# Editing a minibinder against Cyclase

The target is Cyclase.

Target sequence: MDSPYHRYPSGRDIGDLDIDELVLPGVVVDARGLEPYDELGVEVVPSDRELTNRAVLFNFGWDEHWDTEQYRSYPYISDALIDRLIDENVGLVGVDTINVDDHRNPSRPAHSRLLDEEIFIVENLTGLDALHGESFRLFAVPIKASQTAAMPIRAFAELD

Starting binder: GKEKIHLFGMATYDADASGDLTEEEFDAALEQIIKEAKDLSEEQKEELRKRGKVLYKNYLWLYN

Backbone model:
């Protein structure tokens, strides 16, 4: 797998960066079956699962609630899981929820801690069910935009 | 012949995001994505536009 991505240390504003398409080998983690506002624990990922330099995609199954009020009462990741993702030097974290953090918690621990480590975050993913049991690479195609901390992107998985 | 699974998504680049993305900026970004996605059908492009409307509405809810 090529390493086609160049990251700026700041990670603040993608519009000021000369960034190519991000391509990482992917893994999808089954996080389905949670209740609204449940916290996803670190045990969802087996301790021997290889995560280093991968795009780790958490499939909460929450995209089934798209465009409903229920979509807004989403499960989120725990501090212990954030610890593991940082310790394993993950390249990107993806979720099929509005946000990786509980919107009721203004400290935004996942955003703060992951982005400080230059780990990309992609939210509002769809279609993750199709990736279970597959070998794939995630493609995340940034756009040039200034003065903004979040943007829609084109993300897709290419199956091997 | 490799198969592609389209995932859509929204990237976040700054932990201190304050909800300052305007609808005009969002729409411009979405149309740039659609313009550069040469492998999408017109039907898939229209679906992205529909999803974008929901996405921006949820963005406003999240940050306001």
């Amino acid at each position: 797998m090529d390493s086609p991505y160049h990251r700026y240390p700041s990670g603040r504003d993608i519009g000021d960066l000369d960034i190519d398409e991000l391509v990482l080998p992917g893994v999808v983690v089954d996080a389905r079956g949670l209740e609204p506002y449940d916290e996803l624990g670190v045990e969802v990922v087996p301790s021997d699962r290889e995560l280093t330099n991968r795009a780790v995609l958490f499939n909460f199954g929450w995209d089934e609630h798209w465009d409903t009020e229920q979509y807004r009462s989403y499960p989120y990741i725990s501090d212990a899981l954030i610890d593991r993702l940082i310790d394993e030097n993950v390249g990107l974290v993806g979720v099929d929820t509005i946000n990786v953090d509980d919107h009721r918690n203004p400290s935004r621990p996942a955003h703060s801690r992951l982005l400080d480590e230059e780990i990309f975050i992609v939210e509002n993913l769809t279609g993750l069910d199709a990736l279970h049991g597959e070998s794939f690479r995630l493609f995340a195609v940034p756009i040039k935009a200034s003065q903004t901390a979040a943007m829609p992107i084109r993300a897709f998985a290419e199956l091997d | 012949g490799k198969e592609k699974i389209h995932l859509f998504g929204m990237a976040t680049y700054d932990a201190d995001a304050s909800g300052d993305l305007t609808e005009e900026e969002f729409d411009a970004a979405l149309e740039q994505i659609i313009k550069e996605a040469k492998d999408l059908s017109e039907e898939q492009k229209e679906e992205l536009r529909k999803r974008g409307k929901v996405l921006y509405k949820n963005y406003l809810w999240l940050y306001n």

All structures here are computed rather than measured, as is every verdict on whether an edit strengthens, weakens or preserves binding.

## Trial 1: L7E/F26T/K57M

Binder Leu7, on the first strand, makes backbone hydrogen bonds with target Thr126 and Ala155 and nestles among Leu128, Leu131 and Phe156. In the binder's helices, Phe26 rests on target Pro152 and Lys57 pairs with target Asp67.

Following these edits, the complex is predicted to be less stable, so the starting design remains the running best.

Glu7 trades its hydrophobic site and backbone bonds for a salt bridge to target Arg154, and the binder shifts. Thr26 still meets Pro152, but Met57 loses the charge pair. Putting a charge in a leucine's nonpolar site is a likely cause.

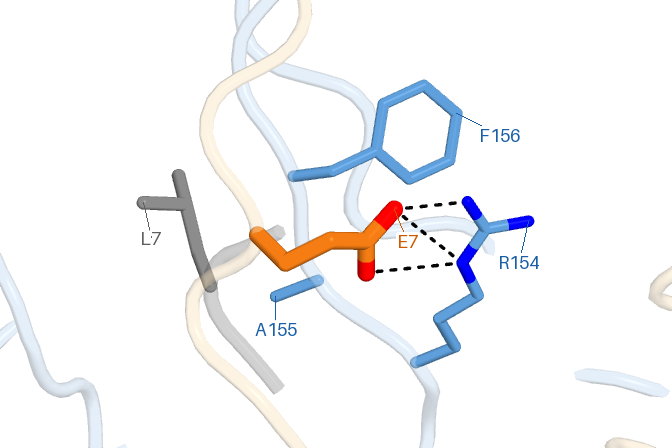
L7E, with the old side chain in gray overlaid on the new pose, the new one in orange, and target Arg154, Ala155 and Phe156 in blue. Here and below, any dashes link polar atoms that lie close in one sampled model; only those that persist from model to model count as bonds in the text.

## Trial 2: A11L/D14N/I33F/L62N

Binder Ala11, on the second strand, touches target Ile153, and loop residue Asp14 touches target Ala149. Helical Ile33 covers target Ile143 and Pro152 through Arg154, while binder Leu62 meets target Ile98, Asn99 and His103.

Relative to the running best, this set seems to disfavor complex formation in the model, and it is dropped.

Leu11 and Asn14 keep the same partners. Phe33 loses Ile143 and Pro152, Asn62 hydrogen-bonds to Ile98 and Asn99, and the binder's hydrogen bonds to target Arg108 disappear. The ring may fit poorly at position 33, though no edit is isolated.

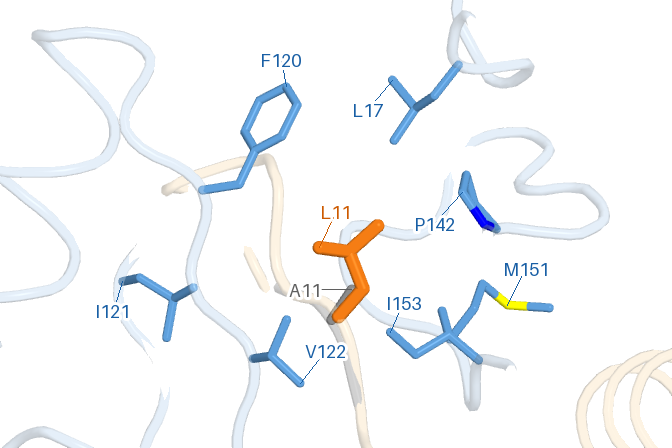
A11L beside target Phe120, Val122, Pro142 and Ile153.

## Trial 3: G9F/Y59M/W61D

Binder Gly9 sits between the strands, bonded to the backbone of target Ile153. On the binder's second helix, Tyr59 grazes target Ala150, and Trp61 lies against target Arg72, Ile98 and His103.

The combination appears detrimental to predicted binding and is not kept.

Phe9 loses the backbone bond, the binder moves, and neighboring Met10 and Thr12 lose packing. Met59 gains contact with target Ile98, and Asp61 forms a salt bridge to Arg72. Probably position 9 has too little room for a ring.

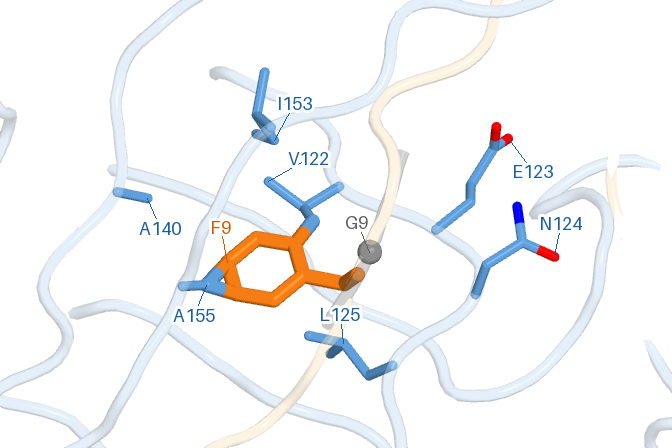
G9F beside target Val122, Asn124, Leu125 and Ile153.

## Trial 4: A11L/T12I/Y13L

These consecutive binder residues all pair with target backbone. Ala11 also touches target Ile153, Thr12 meets target His111 and hydrogen-bonds to Glu123, and Tyr13 lies on target Ile14, Phe120 and Ala149.

Predicted affinity improves over the running best, and all three edits carry forward.

The backbone pairing survives. Leu11 adds target Pro142, Ile12 lies against target Ile121, Glu123 and Ala150, and Leu13 adds target Tyr8 and Leu17. Broader hydrophobic burial plausibly explains the gain. A11L also appeared in trial 2, so a losing set need not condemn each member.

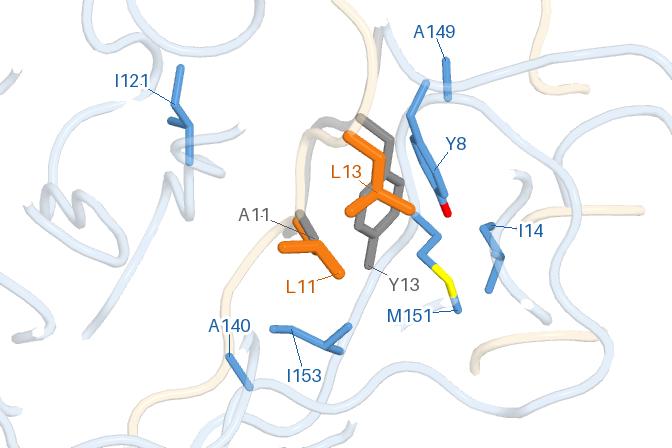
Y13L and A11L with target Tyr8, Ile14, Met151 and Ile153.

## Trial 5: E3P/A15P/L55M

In the binder's loops, Glu3 pairs with target Leu159 and the Ala15 backbone bonds to target Arg108. Helical Leu55 touches target Trp66 and Asn124.

With these edits, the modelled complex is about equally stable, and the running best stands.

Both prolines preserve the backbone bonds, and Pro15 reaches target Leu115. Met55 keeps Trp66 but loses Asn124. These loop positions seem able to accommodate proline's restricted backbone.

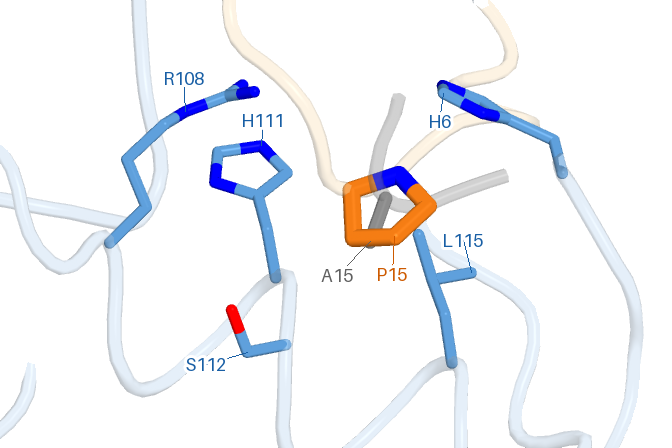
A15P near target Arg108, His111, Ser112 and Leu115.

## Trial 6: L13A/D16W/L62D

Binder Leu13 sits among target Tyr8, Ile14, Leu17 and Phe120. Binder Asp16 skims target Ala149, and Leu62 contacts target Asn99 and His103.

Compared with the running best, these edits are predicted to disfavor complex formation and are discarded.

Ala13 keeps its backbone bond but no longer reaches Tyr8 or Phe120. Trp16 finds target Ser107 and Arg108, while Asp62 gains hydrogen bonds but sits near target Glu123. Reduced burial and charge repulsion could both contribute.

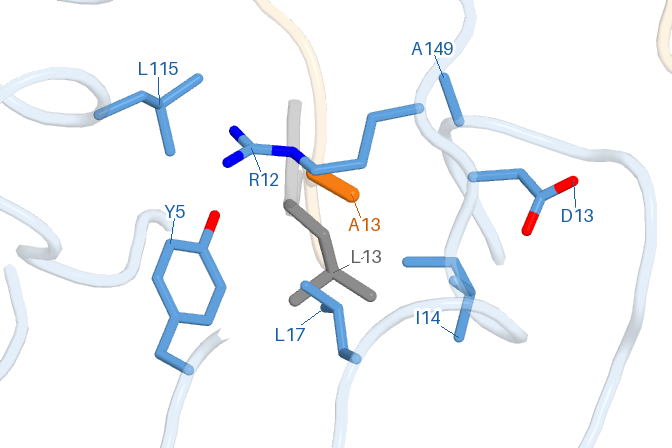
L13A among target Asp13, Ile14, Leu17 and Ala149.

## Trial 7: E3Y/L13P/L62R

Besides filling its hydrophobic patch, binder Leu13 pairs with the backbone of target Ala149. Binder Glu3 lies along target Leu159, and Leu62 against target Asn99 and His103.

The set appears harmful to computed binding, leaving the running best unchanged.

Tyr3 keeps the old contacts and Arg62 forms a salt bridge with target Glu123. Pro13 loses both the patch and the backbone bond. Proline has no amide hydrogen to donate, making it the leading suspect.

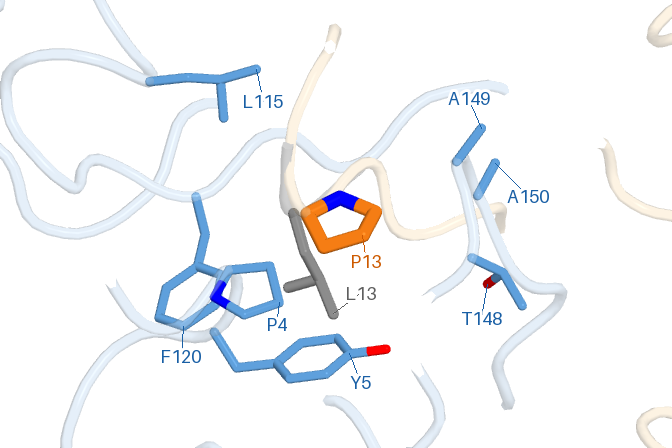
L13P near target Phe120, Thr148, Ala149 and Ala150.

## Trial 8: H6E/I33V

Binder His6, on the first strand, only brushes target Arg154 and its surroundings. Binder Ile33 contacts target Ile143, Pro152 and Ile153.

The verdict is improved predicted affinity, and this pair joins the running best.

Glu6 forms a salt bridge with Arg154, Val33 settles against Ile153 and Arg154, and binder Leu30 now reaches Pro152. The new charge pair is an appealing explanation, although the smaller valine may also help seat the helix.

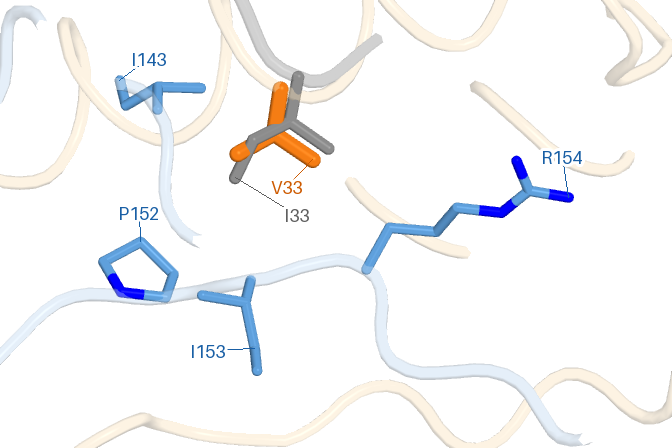
I33V with target Ile143, Pro152, Ile153 and Arg154.

## Trial 9: I5L/L21F/F26Y/A29G

Binder Ile5, on the first strand, contacts target Ala130, Leu131 and Leu159. Loop residue Leu21 touches target Thr148, and binder Phe26 and Ala29 share target Pro152.

After these edits, the complex is computed to be less stable, so none is kept.

Leu5 and Tyr26 retain their partners, Phe21 moves to target Ala150, and Gly29 loses Pro152. Glycine may cost both packing and helix stability.

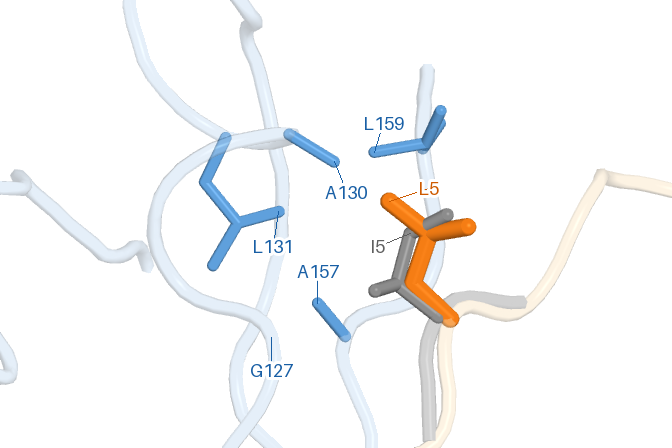
I5L among target Ala130, Leu131, Ala157 and Leu159.

## Trial 10: L7F/F8R

Binder Leu7 occupies the site around target Leu128, Leu131 and Phe156. Binder Phe8 leans on target Trp66 and pairs with the Ala155 backbone.

Relative to the running best, the pair seems to strongly disfavor complex formation in the model and is rejected.

Phe7 reaches target Leu125 and Leu138 but loses the backbone bond to Thr126. Arg8 gives up both Trp66 and its backbone pairing. Disturbed strand pairing probably outweighs the extra hydrophobic contact, and either edit could be responsible.

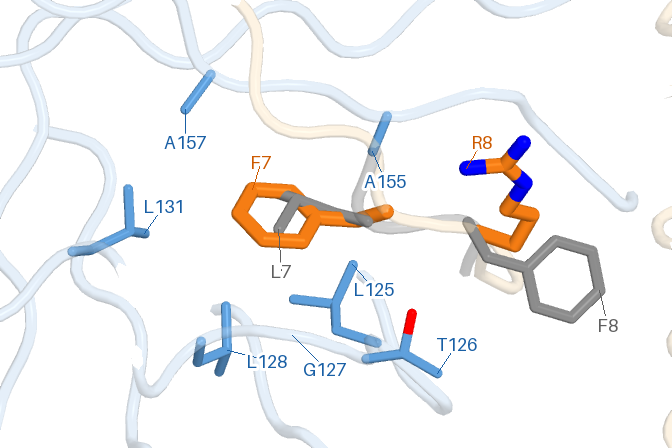
L7F and F8R with target Leu125, Thr126, Leu131 and Ala155.

## Trial 11: E6P/F8L/F26Y/V33A

Binder Glu6 and Val33 both engage target Arg154, with Val33 also on target Ile153. The binder's Phe8 and Phe26 rings meet target Trp66 and Pro152, respectively.

These edits appear highly detrimental to predicted binding and are dropped.

Pro6 loses the salt bridge, Leu8 keeps its backbone bond but misses Trp66, and Ala33 hardly reaches the target. Tyr26 stays on Pro152. Several losses in one region probably add up.

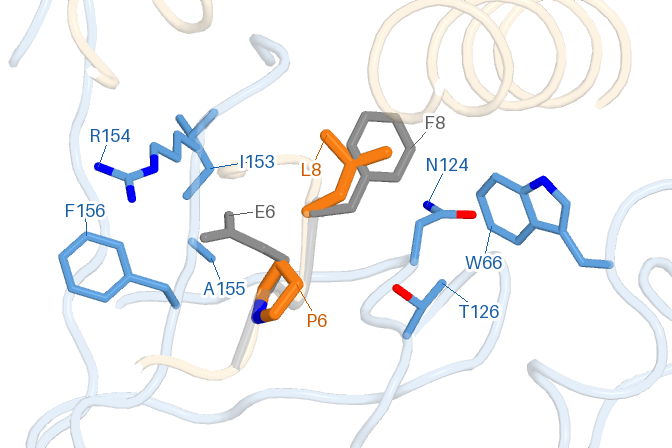
F8L and E6P with target Trp66, Thr126, Arg154 and Ala155.

## Trial 12: A17V/F26W/A29M/L62A

Binder Ala17, in a loop, is only loosely in touch with target Arg108 and Ala149. Binder Phe26 and Ala29 contact target Pro152, and Leu62 touches target His103.

Computed affinity rises above that of the running best, and all four edits carry forward.

Val17 rests on Ala149 and bonds through its backbone to Arg108. Trp26 keeps Pro152, Met29 spans target Ile143, Met151 and Pro152, and Ala62 meets target Ile98. Fuller hydrophobic coverage by the first helix is a plausible reason, but the credit belongs to the set.

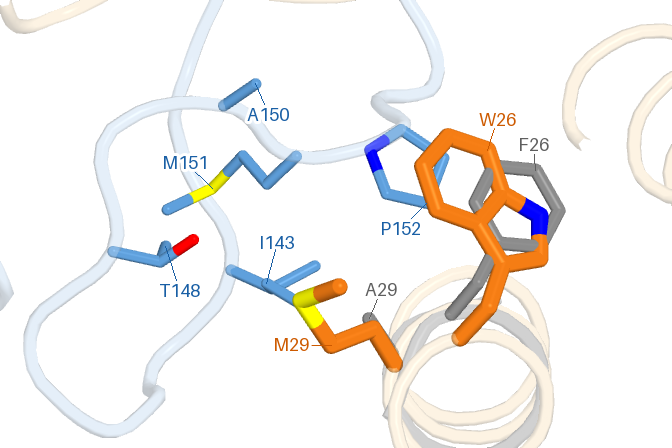
A29M and F26W with target Ile143, Met151 and Pro152.

## Trial 13: E3W/L7Q/D39Q

Binder Glu3 pairs with target Leu159, Leu7 sits against target Leu131 and Phe156, and loop residue Asp39 forms a salt bridge with target Arg154.

Following these edits, the predicted complex is far less stable, and the running best stays.

Gln7 still hydrogen-bonds to target backbone but leaves Leu131 and Phe156. Trp3 loses its backbone pairing, Gln39 loses the salt bridge, and binder Phe8 comes off target Trp66. A polar residue at position 7 likely helps loosen the first strand.

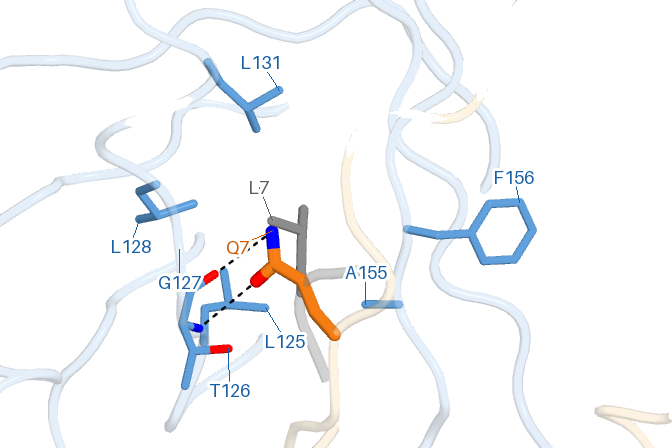
L7Q among target Leu125, Thr126, Leu131 and Ala155.

## Trial 14: K2V/K4R/W26I/L40Q

Near the binder's N-terminus, Lys2 touches target Glu158, and Lys4 lies on target Phe156 near Arg154. Binder Trp26 covers target Pro152, while loop residue Leu40 contacts Arg154.

Against the running best, this set is expected to disfavor complex formation and is set aside.

Val2 and Gln40 keep their partners, and Arg4 adds a salt bridge to Glu158. Ile26 scarcely reaches Pro152, which binder Val33 also loses. The missing ring may matter more than a charge pair at the edge.

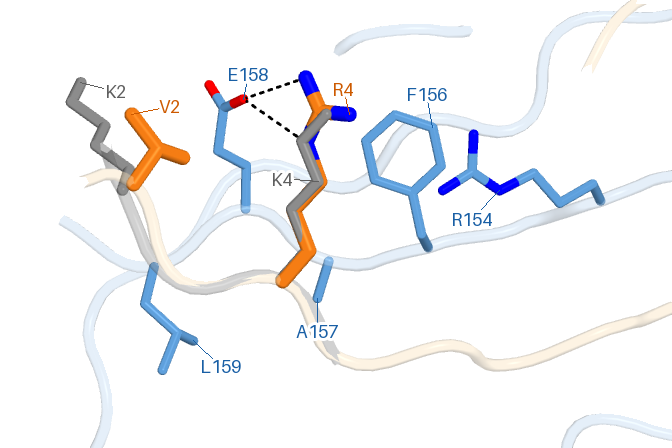
K4R and K2V with target Arg154, Phe156 and Glu158.

## Trial 15: F8P/L11I/D39N/K57R

Binder Phe8 engages target Trp66 and Ala155, and Leu11 contacts target Leu22, Pro142 and Ile153. Binder Asp39 pairs with target Arg154, while Lys57 grazes target Arg72.

The combination appears unfavorable for modelled binding and is not adopted.

Pro8 touches target Thr126 but loses Trp66 and the Ala155 backbone bond. Ile11 shifts toward target Val122 and Met151, Asn39 disengages, and Arg57 pairs with target Asp67. Interrupted strand pairing and the lost Arg154 salt bridge are likely costs.

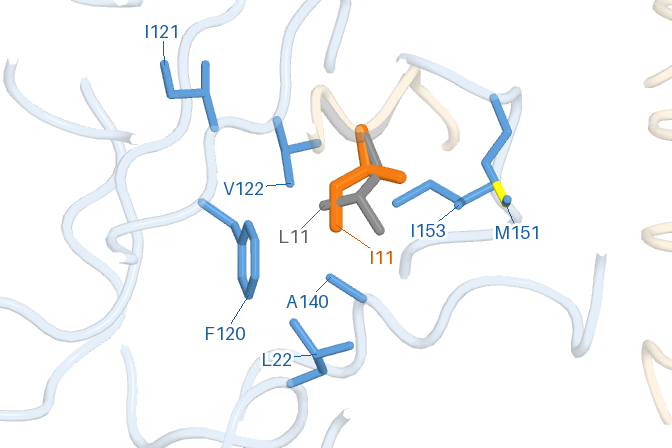
L11I among target Leu22, Val122, Met151 and Ile153.

## Trial 16: D14E/E36D

Binder Asp14 touches target Ala149. Glu36, on the binder's first helix, contacts target Ile143 and hydrogen-bonds to the Lys144 backbone.

Predicted affinity is roughly retained, and the running best is not replaced.

Glu14 adds a backbone bond to Ala149, while the shorter Asp36 loses Lys144 and most contact with Ile143. The changes may cancel, or both may matter little.

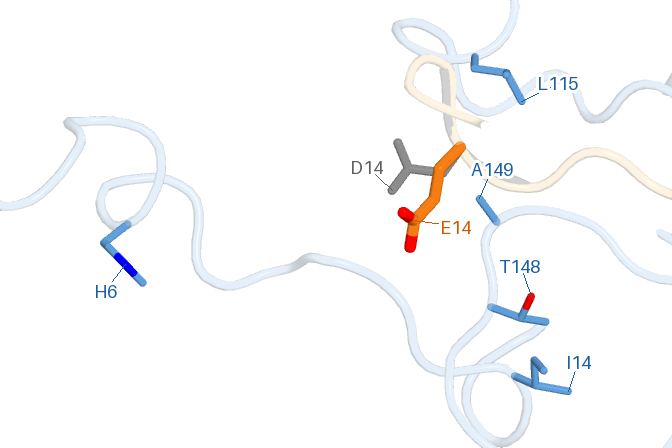
D14E near target Leu115, Thr148 and Ala149.

## Trial 17: I5L/M10F/A15S

Binder Ile5 contacts target Ala130, Leu131 and Leu159. Met10, on the binder's second strand, pairs with the backbone of target Glu123, and binder Ala15 hovers near target His111.

With these edits, the computed complex is about as stable as before, and they are not carried forward.

Leu5 loses Ala130, Phe10 adds packing from target Ala150 through Pro152, and Ser15 meets His111. Binder Val33 and Leu55 lose some packing, perhaps offsetting the gains.

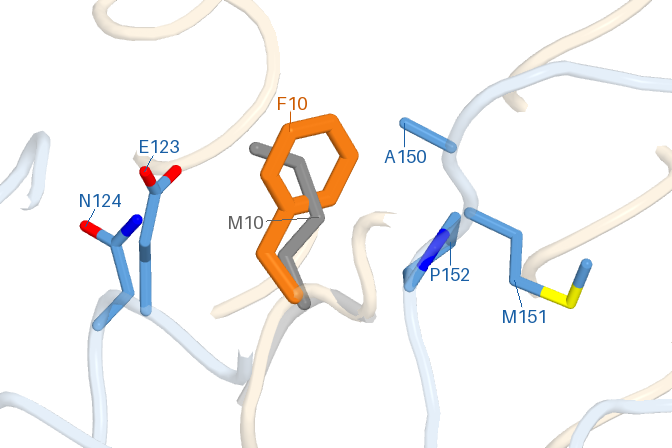
M10F with target Glu123, Ala150, Met151 and Pro152.

## Trial 18: E3I/L7Y/L11Y/L13F

Binder Glu3 pairs with target Leu159. The binder's leucines fill hydrophobic sites: Leu7 by target Leu131, Leu11 by target Pro142 and Ile153, and Leu13 by target Ile14 and Phe120.

Relative to the running best, these edits are predicted to strongly disfavor complex formation and are discarded.

Tyr11 and Phe13 broaden their contacts, but Tyr7 leaves its site and loses its backbone bonds to target Thr126. Binder Ile3, Ile5 and Phe8 also lose contacts. A bulky residue at position 7 probably unsettles the first strand.

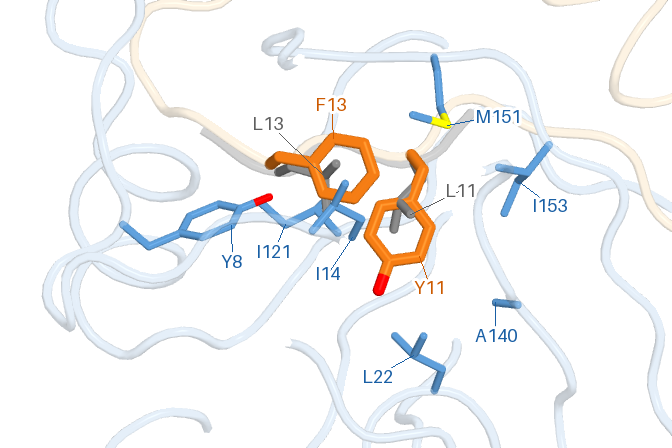
L11Y and L13F with target Tyr8, Ile14, Ala140 and Ile153.

## The overall best design

The best design comes from trial 12 and carries H6E/A11L/T12I/Y13L/A17V/F26W/A29M/I33V/L62A. It is predicted to bind far better than the start, and its interface is modelled with confidence.

Final binder: GKEKIELFGMLILDADVSGDLTEEEWDAMLEQVIKEAKDLSEEQKEELRKRGKVLYKNYLWAYN

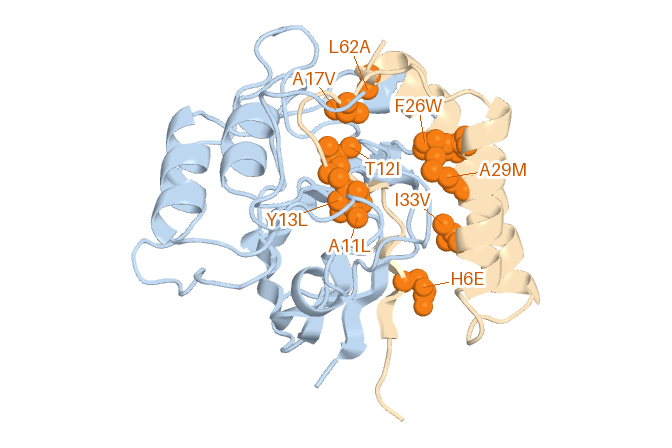
The final complex, with the target pale blue, the binder pale orange, and side chains that differ from the start as orange spheres.

## What this target wants from a binder

The predictions favor an extended binder segment, positions 3 to 13, that pairs with target backbone and buries aliphatic side chains at 5, 7, 11, 12 and 13. Leucine looks best at 7, since every set placing a charged, polar or aromatic residue there fares worse. Phenylalanine at 8, against target Trp66, and glycine at 9 also look worth preserving.

On the binder's first helix, the favored combination is tryptophan at 26, methionine at 29 and valine at 33, together covering target Ile143 and Pro152. Acidic residues at binder positions 6 and 39 complement target Arg154. The second helix contacts target Trp66 and Ile98, and alanine suffices at binder position 62.

The predictions argue against proline at binder positions 6, 8 and 13, glycine at 29, and alanine at 13 or 33, and against gaining side-chain contact at the expense of backbone pairing. Because the edits come in groups, each single-position preference remains an inference.